The target is large ribosomal subunit protein uL24 from Saccharolobus solfataricus.

Target sequence: MVSLKPSKQRKLLYTLPLHQRKKLLVAKVSDDIASQYGIKRIRVRKGDTVRVMRGGNSGKEGKVVEVNTKTGRLAIEGITRKKVDGTPVYVWIHASKVMITKLDLSDPRRREKLEKSKK

Starting antibody Fv, with heavy (HC) and light (LC) chains each numbered sequentially: VH: EVQLVQSGAEVKKPGSSVKVSCKASGGTFKTYTISWVRQAPGQGLEWMGVIYPILDDTDYAQKFQGRVTITADESTSTAYMELSSLRSEDTAVYYCARDALKYDSGALGYWGQGTLVTVSS VL: NFMLTQPHSVSESPGKTVTISCTRSSGSIDDVDVQWYQQRPGSAPTTVIYRNSERFSGVPDRFSGSIDSSSNSASLTISGLKTEDEADYYCQSIDDDDDAYVFGGGTKLTVL

In silico complex, binder last:
Amino acid sequence: MVSLKPSKQRKLLYTLPLHQRKKLLVAKVSDDIASQYGIKRIRVRKGDTVRVMRGGNSGKEGKVVEVNTKTGRLAIEGITRKKVDGTPVYVWIHASKVMITKLDLSDPRRREKLEKSKK
Amino acid sequence: EVQLVQSGAEVKKPGSSVKVSCKASGGTFKTYTISWVRQAPGQGLEWMGVIYPILDDTDYAQKFQGRVTITADESTSTAYMELSSLRSEDTAVYYCARDALKYDSGALGYWGQGTLVTVSS
Amino acid sequence: NFMLTQPHSVSESPGKTVTISCTRSSGSIDDVDVQWYQQRPGSAPTTVIYRNSERFSGVPDRFSGSIDSSSNSASLTISGLKTEDEADYYCQSIDDDDDAYVFGGGTKLTVL
Repeated sequence: MVSLKPSKQRKLLYTLPLHQRKKLLVAKVSDDIASQYGIKRIRVRKGDTVRVMRGGNSGKEGKVVEVNTKTGRLAIEGITRKKVDGTPVYVWIHASKVMITKLDLSDPRRREKLEKSKK
Repeated sequence: EVQLVQSGAEVKKPGSSVKVSCKASGGTFKTYTISWVRQAPGQGLEWMGVIYPILDDTDYAQKFQGRVTITADESTSTAYMELSSLRSEDTAVYYCARDALKYDSGALGYWGQGTLVTVSS
Repeated sequence: NFMLTQPHSVSESPGKTVTISCTRSSGSIDDVDVQWYQQRPGSAPTTVIYRNSERFSGVPDRFSGSIDSSSNSASLTISGLKTEDEADYYCQSIDDDDDAYVFGGGTKLTVL
């Protein structure tokens, strides 16, 4: 007679509430974007232009080339470090450290949602 | 011209709190960060924390986490630093400092005159 | 977490050149920007160099900053030394892991 091992649903190891995890990719927008669309924050996407506002890379600006949805971090064009062998790798920067200065509007669904937000 | 003007010297008892103000003029307040740096007598500079008005956020040095609160009032262009549970070791000159460049943190450009806080029984 | 280590004091004669070092304890100096501050006795600090080598407004060109990857350090160089340069000098960077400002311990420059 073989008993089945109980399946344990693994609880998330994070102590953070769920609503805080949903903010992983949300970044502040510039005043120009805020005025234009009536928003303060938006989820960052590949293709957005961002400025790093805190940390050692503060003041650097570039286009988001990759997004890591599990960590909430961004790879930004021109923000790299060199490995020992000279190979450049991206410095991954959390979305909370950046401000969006230009939105990528290539996705018509994003454009439509932003136009609805204008009031 | 950029100026940072701090509140006057204070004498405090152990266990109390102090709140130092820093009024910034010149430029648009929210586009710069304000750091707080202290200096005990005969000692070096010690960073306490920073406020990022544009991000609505702060960072604190680990040593001060839980005792320091940094706030800002955009309408008066004033930053505040409050340090609680004061001890004699907190006797120091407290400086505020504003970023060197607009939208660019990490390099302090302009410094307040300093505020002496003396903690004695 | 890293520390910035400076010599406790340096001295040199007027007209000469002095270099103040700032050594990073762990990780690469090439991964951070280094700022330099001057503090005359009894005064608030003033900013001399930011972003490794950029002079702050009003700073004479005899002040310069540099980075040396091989010694893992930054340097402040003051040429044509004047008695008014007698001050404490601090280097500073950002620790990206904690978003913390890190100051060196300070160097007292004496002009003899």

All structures and binding outcomes here are computed, not measured.

## Variant 1

What HC Leu55Phe does to predicted binding is weaken it. In CDR-H2, the leucine rests against target Met53 and Arg54, whereas the phenylalanine variant cannot be placed reliably. The rigid ring may fit this surface less well. The starting design remains the incumbent.

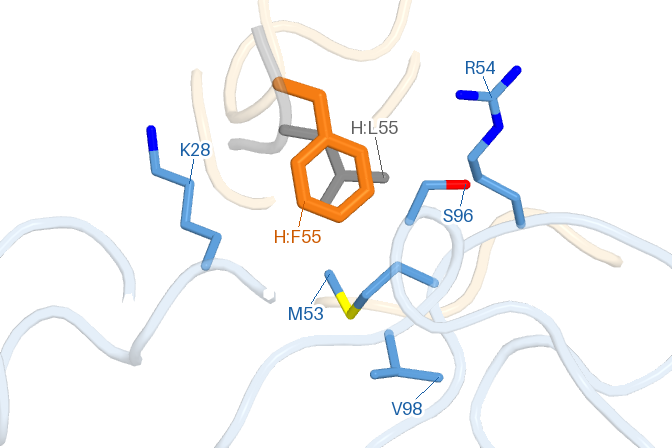
HC Leu55Phe near target Lys28, Met53 and Arg54, with the old side chain gray, the new one orange and target residues blue. Throughout, dashed lines are the polar contacts of just the one model drawn; the text follows the consensus of the predictions, so the two can differ.

## Variant 2

As far as modelled binding goes, HC Thr33Trp is severely detrimental. This CDR-H1 threonine has no consistent target contact, and tryptophan leaves the binding mode uncertain, possibly because an indole lacks room here. The replacement is dropped.

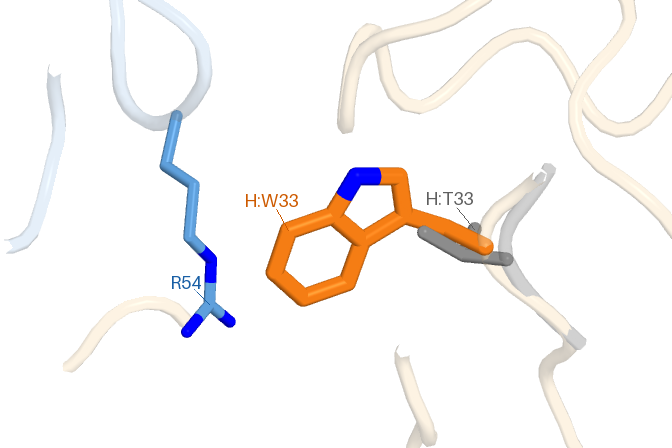
HC Thr33Trp near target Arg54, with the old binder overlaid on the new pose.

## Variant 3

HC Ser105Tyr renders the binder much less potent in predicted binding. The CDR-H3 serine hydrogen-bonds to the backbone of target Met53 and, through both side chain and backbone, to target Ser58. With tyrosine no dependable complex emerges, suggesting that these small-scale polar contacts matter in the starting design. The incumbent stands.

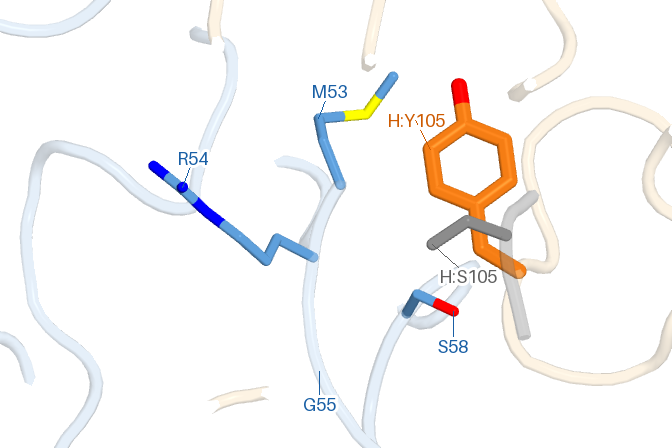
HC Ser105Tyr with target Met53, Arg54, Gly55 and Ser58.

## Variant 4

Here HC Tyr52Trp is examined, and computed binding is greatly diminished. The CDR-H2 tyrosine lies against target Arg54, where its ring offers the arginine a flat surface. Tryptophan yields no trustworthy arrangement, perhaps because it is too wide, and tyrosine is kept.

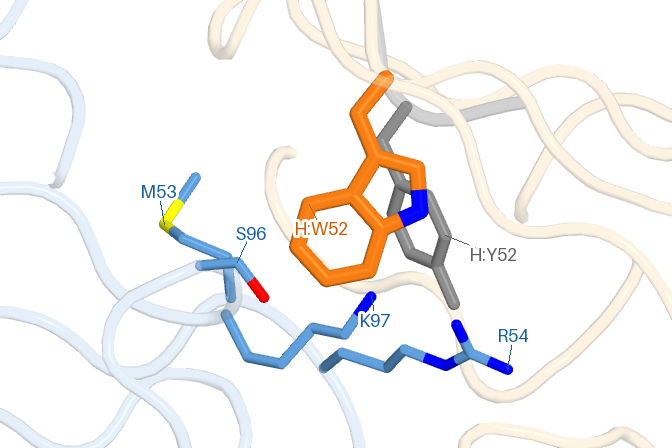
HC Tyr52Trp with target Met53, Arg54, Ser96 and Lys97.

## Variant 5

The predicted effect of LC Asp96His on binding is essentially null. The CDR-L3 aspartate hydrogen-bonds to target Asn57 and the backbone of target Gly56, while histidine only grazes the latter. HC Ser105 also loses its bond to target Met53. New contacts, including HC Leu55 against target Lys97, may compensate. The incumbent is unchanged.

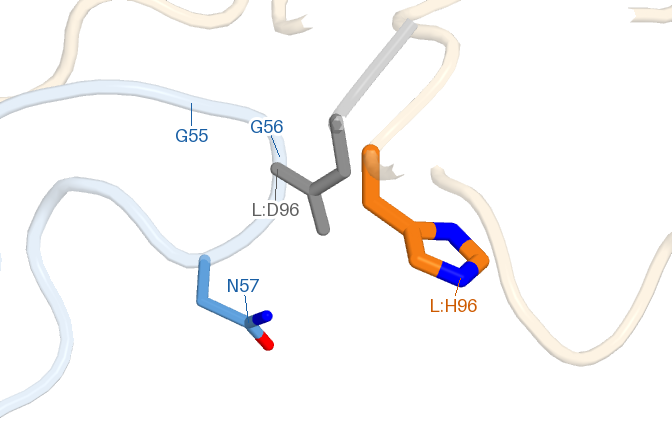
LC Asp96His beside target Gly55, Gly56 and Asn57.

## Variant 6

HC Asp59Trp leaves modelled binding about as it is. This CDR-H2 position trades a salt bridge with target Arg54 for packing against the same residue, and HC Tyr52 gains a hydrogen bond to the target Met53 backbone. The charge therefore seems replaceable, but aspartate is retained.

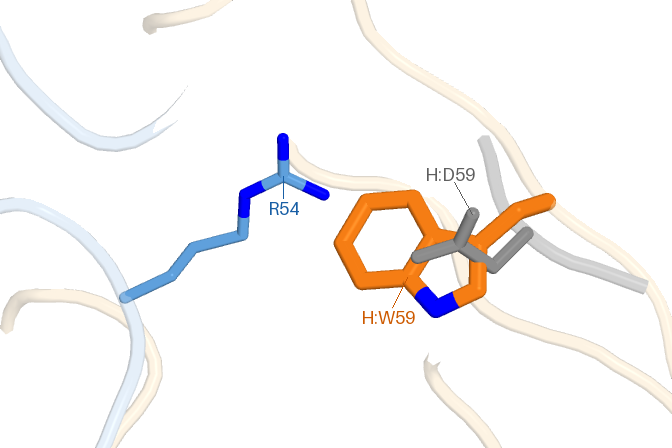
HC Asp59Trp beside target Arg54, with the old binder overlaid on the new pose.

## Variant 7

For predicted binding, HC Asp56Trp with HC Asp57Trp is highly detrimental. These CDR-H2 aspartates form salt bridges with target Lys28 and Arg54, respectively, and the double variant has no well-defined placement. Lost charge pairing or added bulk could be responsible, at either position. Neither replacement is kept.

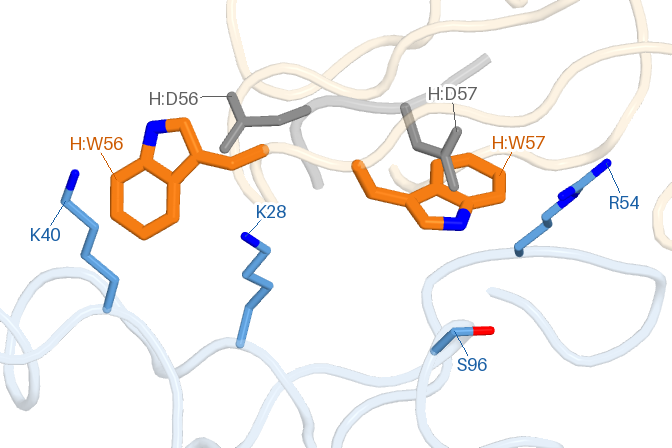
HC Asp56Trp and HC Asp57Trp with target Lys28, Lys40, Arg54 and Ser96.

## Variant 8

HC Tyr52Leu, HC Ile54Leu, HC Leu55Tyr and LC Tyr101Lys together render the binder about equally potent in computed binding. The binder shifts on the target. HC Leu52 merely brushes target Met53, and HC Leu54 loses the isoleucine's contacts with target Lys28 and Met99, against which HC Tyr55 now lies. LC position 101, in CDR-L3, makes no lasting contact either way.

Salt bridges to target Asp31 and Arg54 are lost, while HC Asp59 pairs with target Lys5. This looks like a comparable alternative fit, and the incumbent stays.

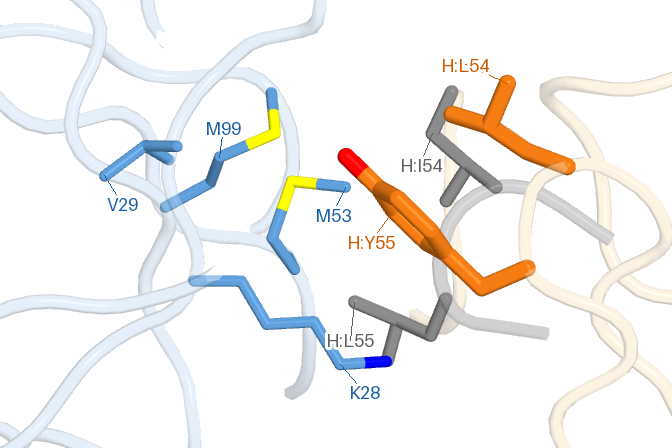
HC Leu55Tyr and HC Ile54Leu near target Lys28, Val29, Met53 and Met99, with the old binder overlaid on the new pose.

## Variant 9

Here HC Tyr103Glu is examined, and predicted binding is sharply diminished. The CDR-H3 tyrosine covers target Arg51, Met53 and Met99, while glutamate gives no credible complex. A carboxylate probably suits the nonpolar methionines poorly, despite the nearby arginine. Tyrosine stays.

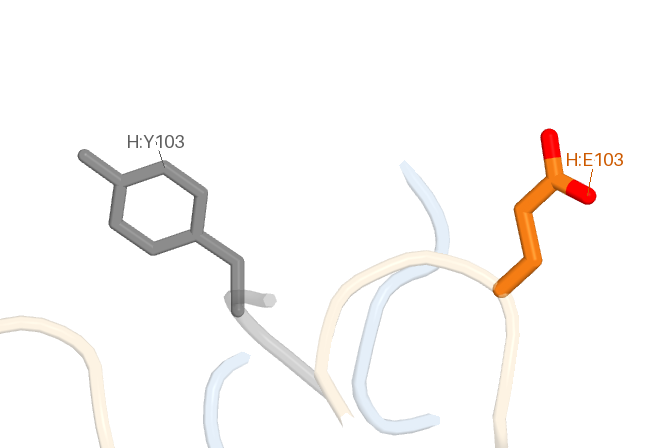
HC Tyr103Glu, with the old binder overlaid on the new pose and no target residue close enough to draw.

## Variant 10

The modelled effect of HC Ile54Tyr with LC Asp99Ile on binding is strongly unfavorable. HC Ile54 touches target Met99 and bonds through its backbone to target Lys28, while LC Asp99, in CDR-L3, forms salt bridges with target Arg54 and Lys97. The variant's position is unresolved. Crowding and lost charge are both plausible causes, and the pair is discarded.

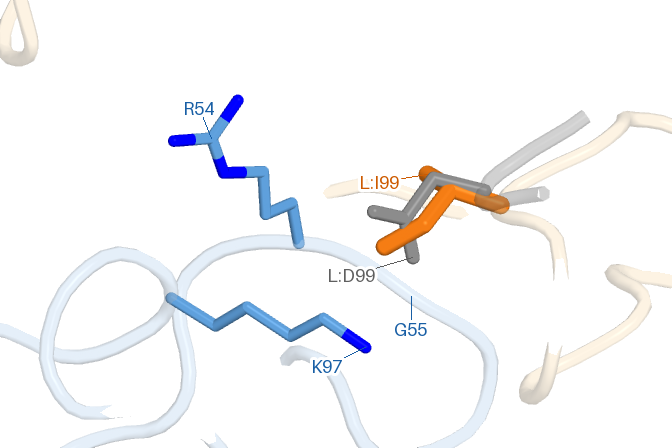
LC Asp99Ile with target Arg54, Gly55 and Lys97.

## Variant 11

What HC Lys30Arg, HC Ser105Tyr, LC Asp31Asn and LC Asp33Asn do to predicted binding is strengthen it greatly. HC Arg30 preserves the CDR-H1 salt bridge to target Asp31. HC Tyr105 gives up the serine's side-chain bonds, leans on target Met53 and keeps the backbone bond to target Ser58.

In CDR-L1, position 31 goes from skimming target Arg81 to hydrogen-bonding with the target Lys82 backbone, and the previously unengaged position 33 just reaches target Gly56. LC Asp99 exchanges its salt bridge with target Arg54 for packing.

HC Ser105Tyr alone is very harmful, so its effect apparently depends on its companions, and no single replacement can be credited. This variant becomes the incumbent.

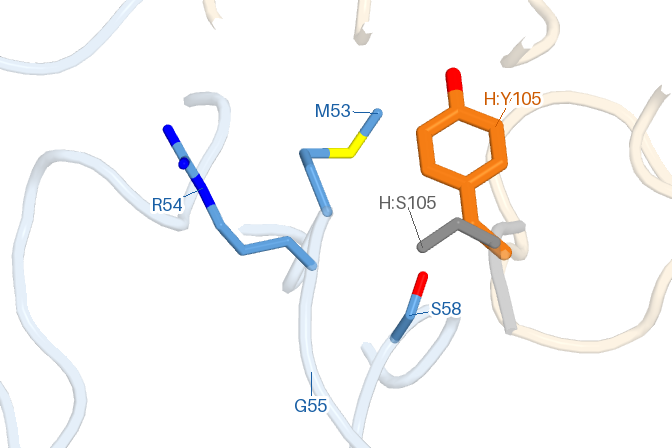
HC Ser105Tyr beside target Met53, Arg54, Gly55 and Ser58.

## Variant 12

As far as computed binding goes, HC Tyr105His is roughly neutral. Histidine keeps the backbone bond to target Ser58 but loses the packing against target Met53, and HC Asp56 loses its salt bridge to target Lys28. Neither lost contact appears essential here. The incumbent retains tyrosine.

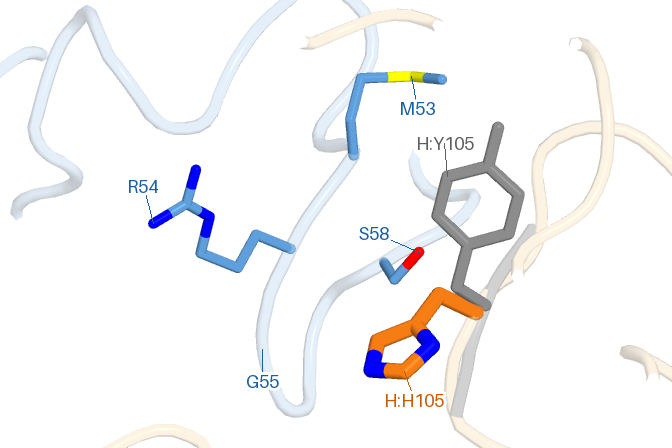
HC Tyr105His with target Met53, Arg54, Gly55 and Ser58.

## Variant 13

HC Arg30His with HC Tyr105Ala renders the binder more potent in predicted binding. Histidine turns the salt bridge to target Asp31 into a hydrogen bond, and alanine keeps only the backbone bond to target Ser58. HC Ile54 regains its bond to target Lys28 and touches target Met53, while HC Leu55 again meets target Arg54.

Removing the ring may let CDR-H2 settle closer, although the two effects are not separated. Both replacements pass into the new incumbent.

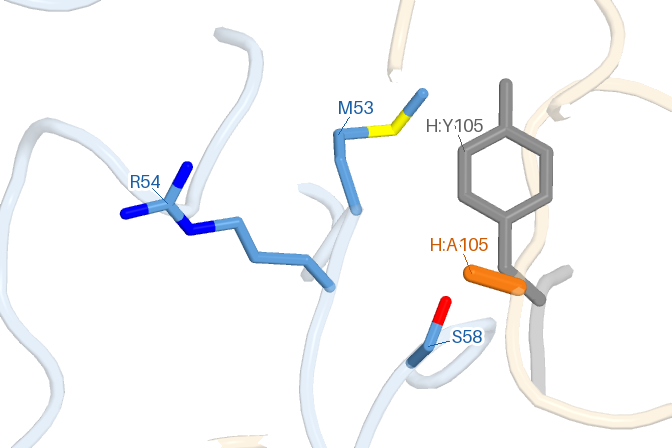
HC Tyr105Ala with target Met53, Arg54 and Ser58.

## Variant 14

Here HC Ala105Tyr and LC Phe56Pro are examined, and modelled binding is greatly diminished. Tyrosine recovers contact with target Met53, and HC Asp57 gains contacts with target Val2 and Ser3. However, HC His30 and HC Tyr103 lose hydrogen bonds to target Asp31, as does HC Ile54 to target Lys28.

LC position 56, in CDR-L2, has no stable contact before or after. The ring may displace the heavy chain, or proline may act indirectly. Neither is carried forward.

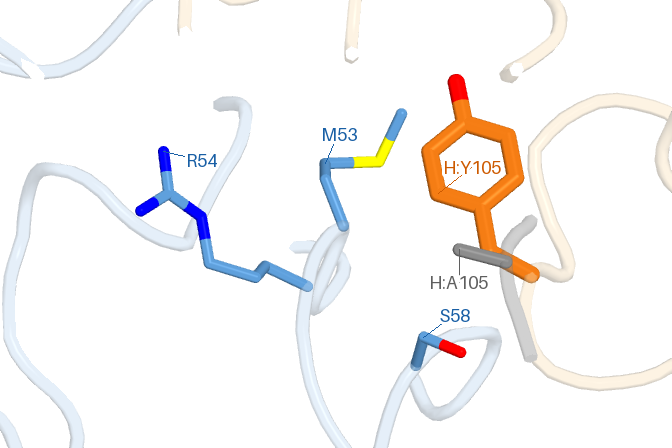
HC Ala105Tyr with target Met53, Arg54 and Ser58.

## Variant 15

The predicted effect of HC Gly106Thr on binding is favorable. The CDR-H3 glycine makes no persistent contact, whereas threonine sits against target Ser58, and HC Asp104 again meets target Gly59. The added packing, perhaps with a stiffer loop, seems to outweigh lost contacts from HC Ile54 to target Lys28 and Met53 and from HC Tyr103 to target Asp31. This variant becomes the incumbent.

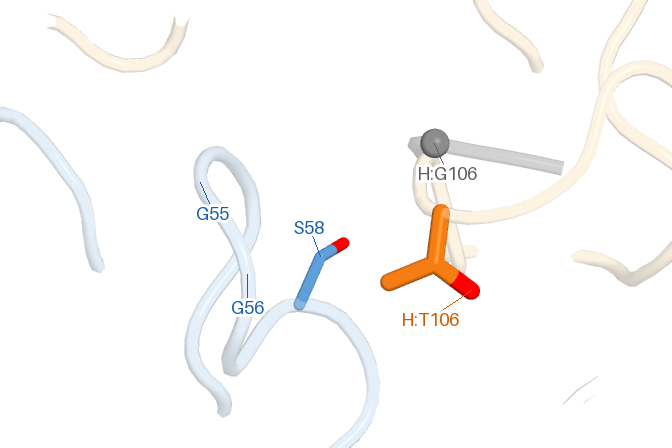
HC Gly106Thr with target Gly55, Gly56 and Ser58.

## Resulting design

Variant 15 is the best overall and is predicted to bind far better than the start, with a confidently modelled interface. It carries HC Lys30His, HC Ser105Ala, HC Gly106Thr, LC Asp31Asn and LC Asp33Asn.

Final sequence: VH: EVQLVQSGAEVKKPGSSVKVSCKASGGTFHTYTISWVRQAPGQGLEWMGVIYPILDDTDYAQKFQGRVTITADESTSTAYMELSSLRSEDTAVYYCARDALKYDATALGYWGQGTLVTVSS VL: NFMLTQPHSVSESPGKTVTISCTRSSGSIDNVNVQWYQQRPGSAPTTVIYRNSERFSGVPDRFSGSIDSSSNSASLTISGLKTEDEADYYCQSIDDDDDAYVFGGGTKLTVL

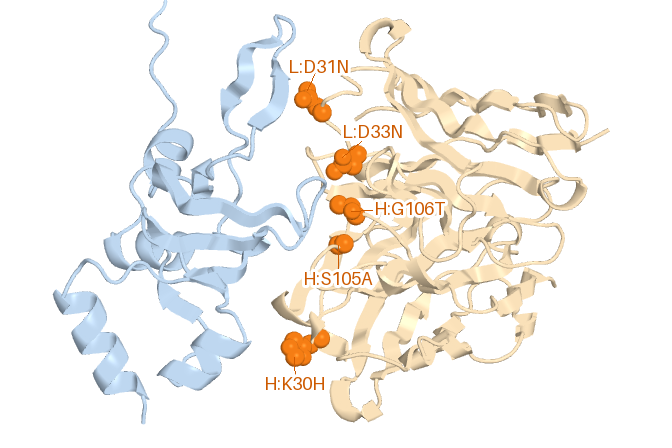
The final complex, with the target pale blue, the binder pale orange and side chains that differ from the start as orange spheres.

## What the target wants

The predictions favor surrounding target Arg54 with acidic side chains at HC 57, HC 59 and LC 99, the last also reaching target Lys97, and with packing from HC Tyr52 and HC Leu55. HC 59 also tolerates tryptophan. The target's Met53 and Met99 patch suits aromatic HC Tyr103 and aliphatic HC Ile54 and HC Leu55.

Beside target Ser58, the favored design has small residues: alanine at HC 105, bonding through its backbone, and threonine at HC 106, the only gain isolated to one replacement. Polar HC His30 and LC Asn31 supply hydrogen bonds to target Asp31 and Lys82, respectively.

The predictions disfavor tryptophan at HC 33 or 52, phenylalanine alone at HC 55, glutamate at HC 103, paired tryptophans at HC 56 and 57, and HC Ile54Tyr combined with LC Asp99Ile. Tyrosine at HC 105 is risky, being tolerated only in some sequence contexts.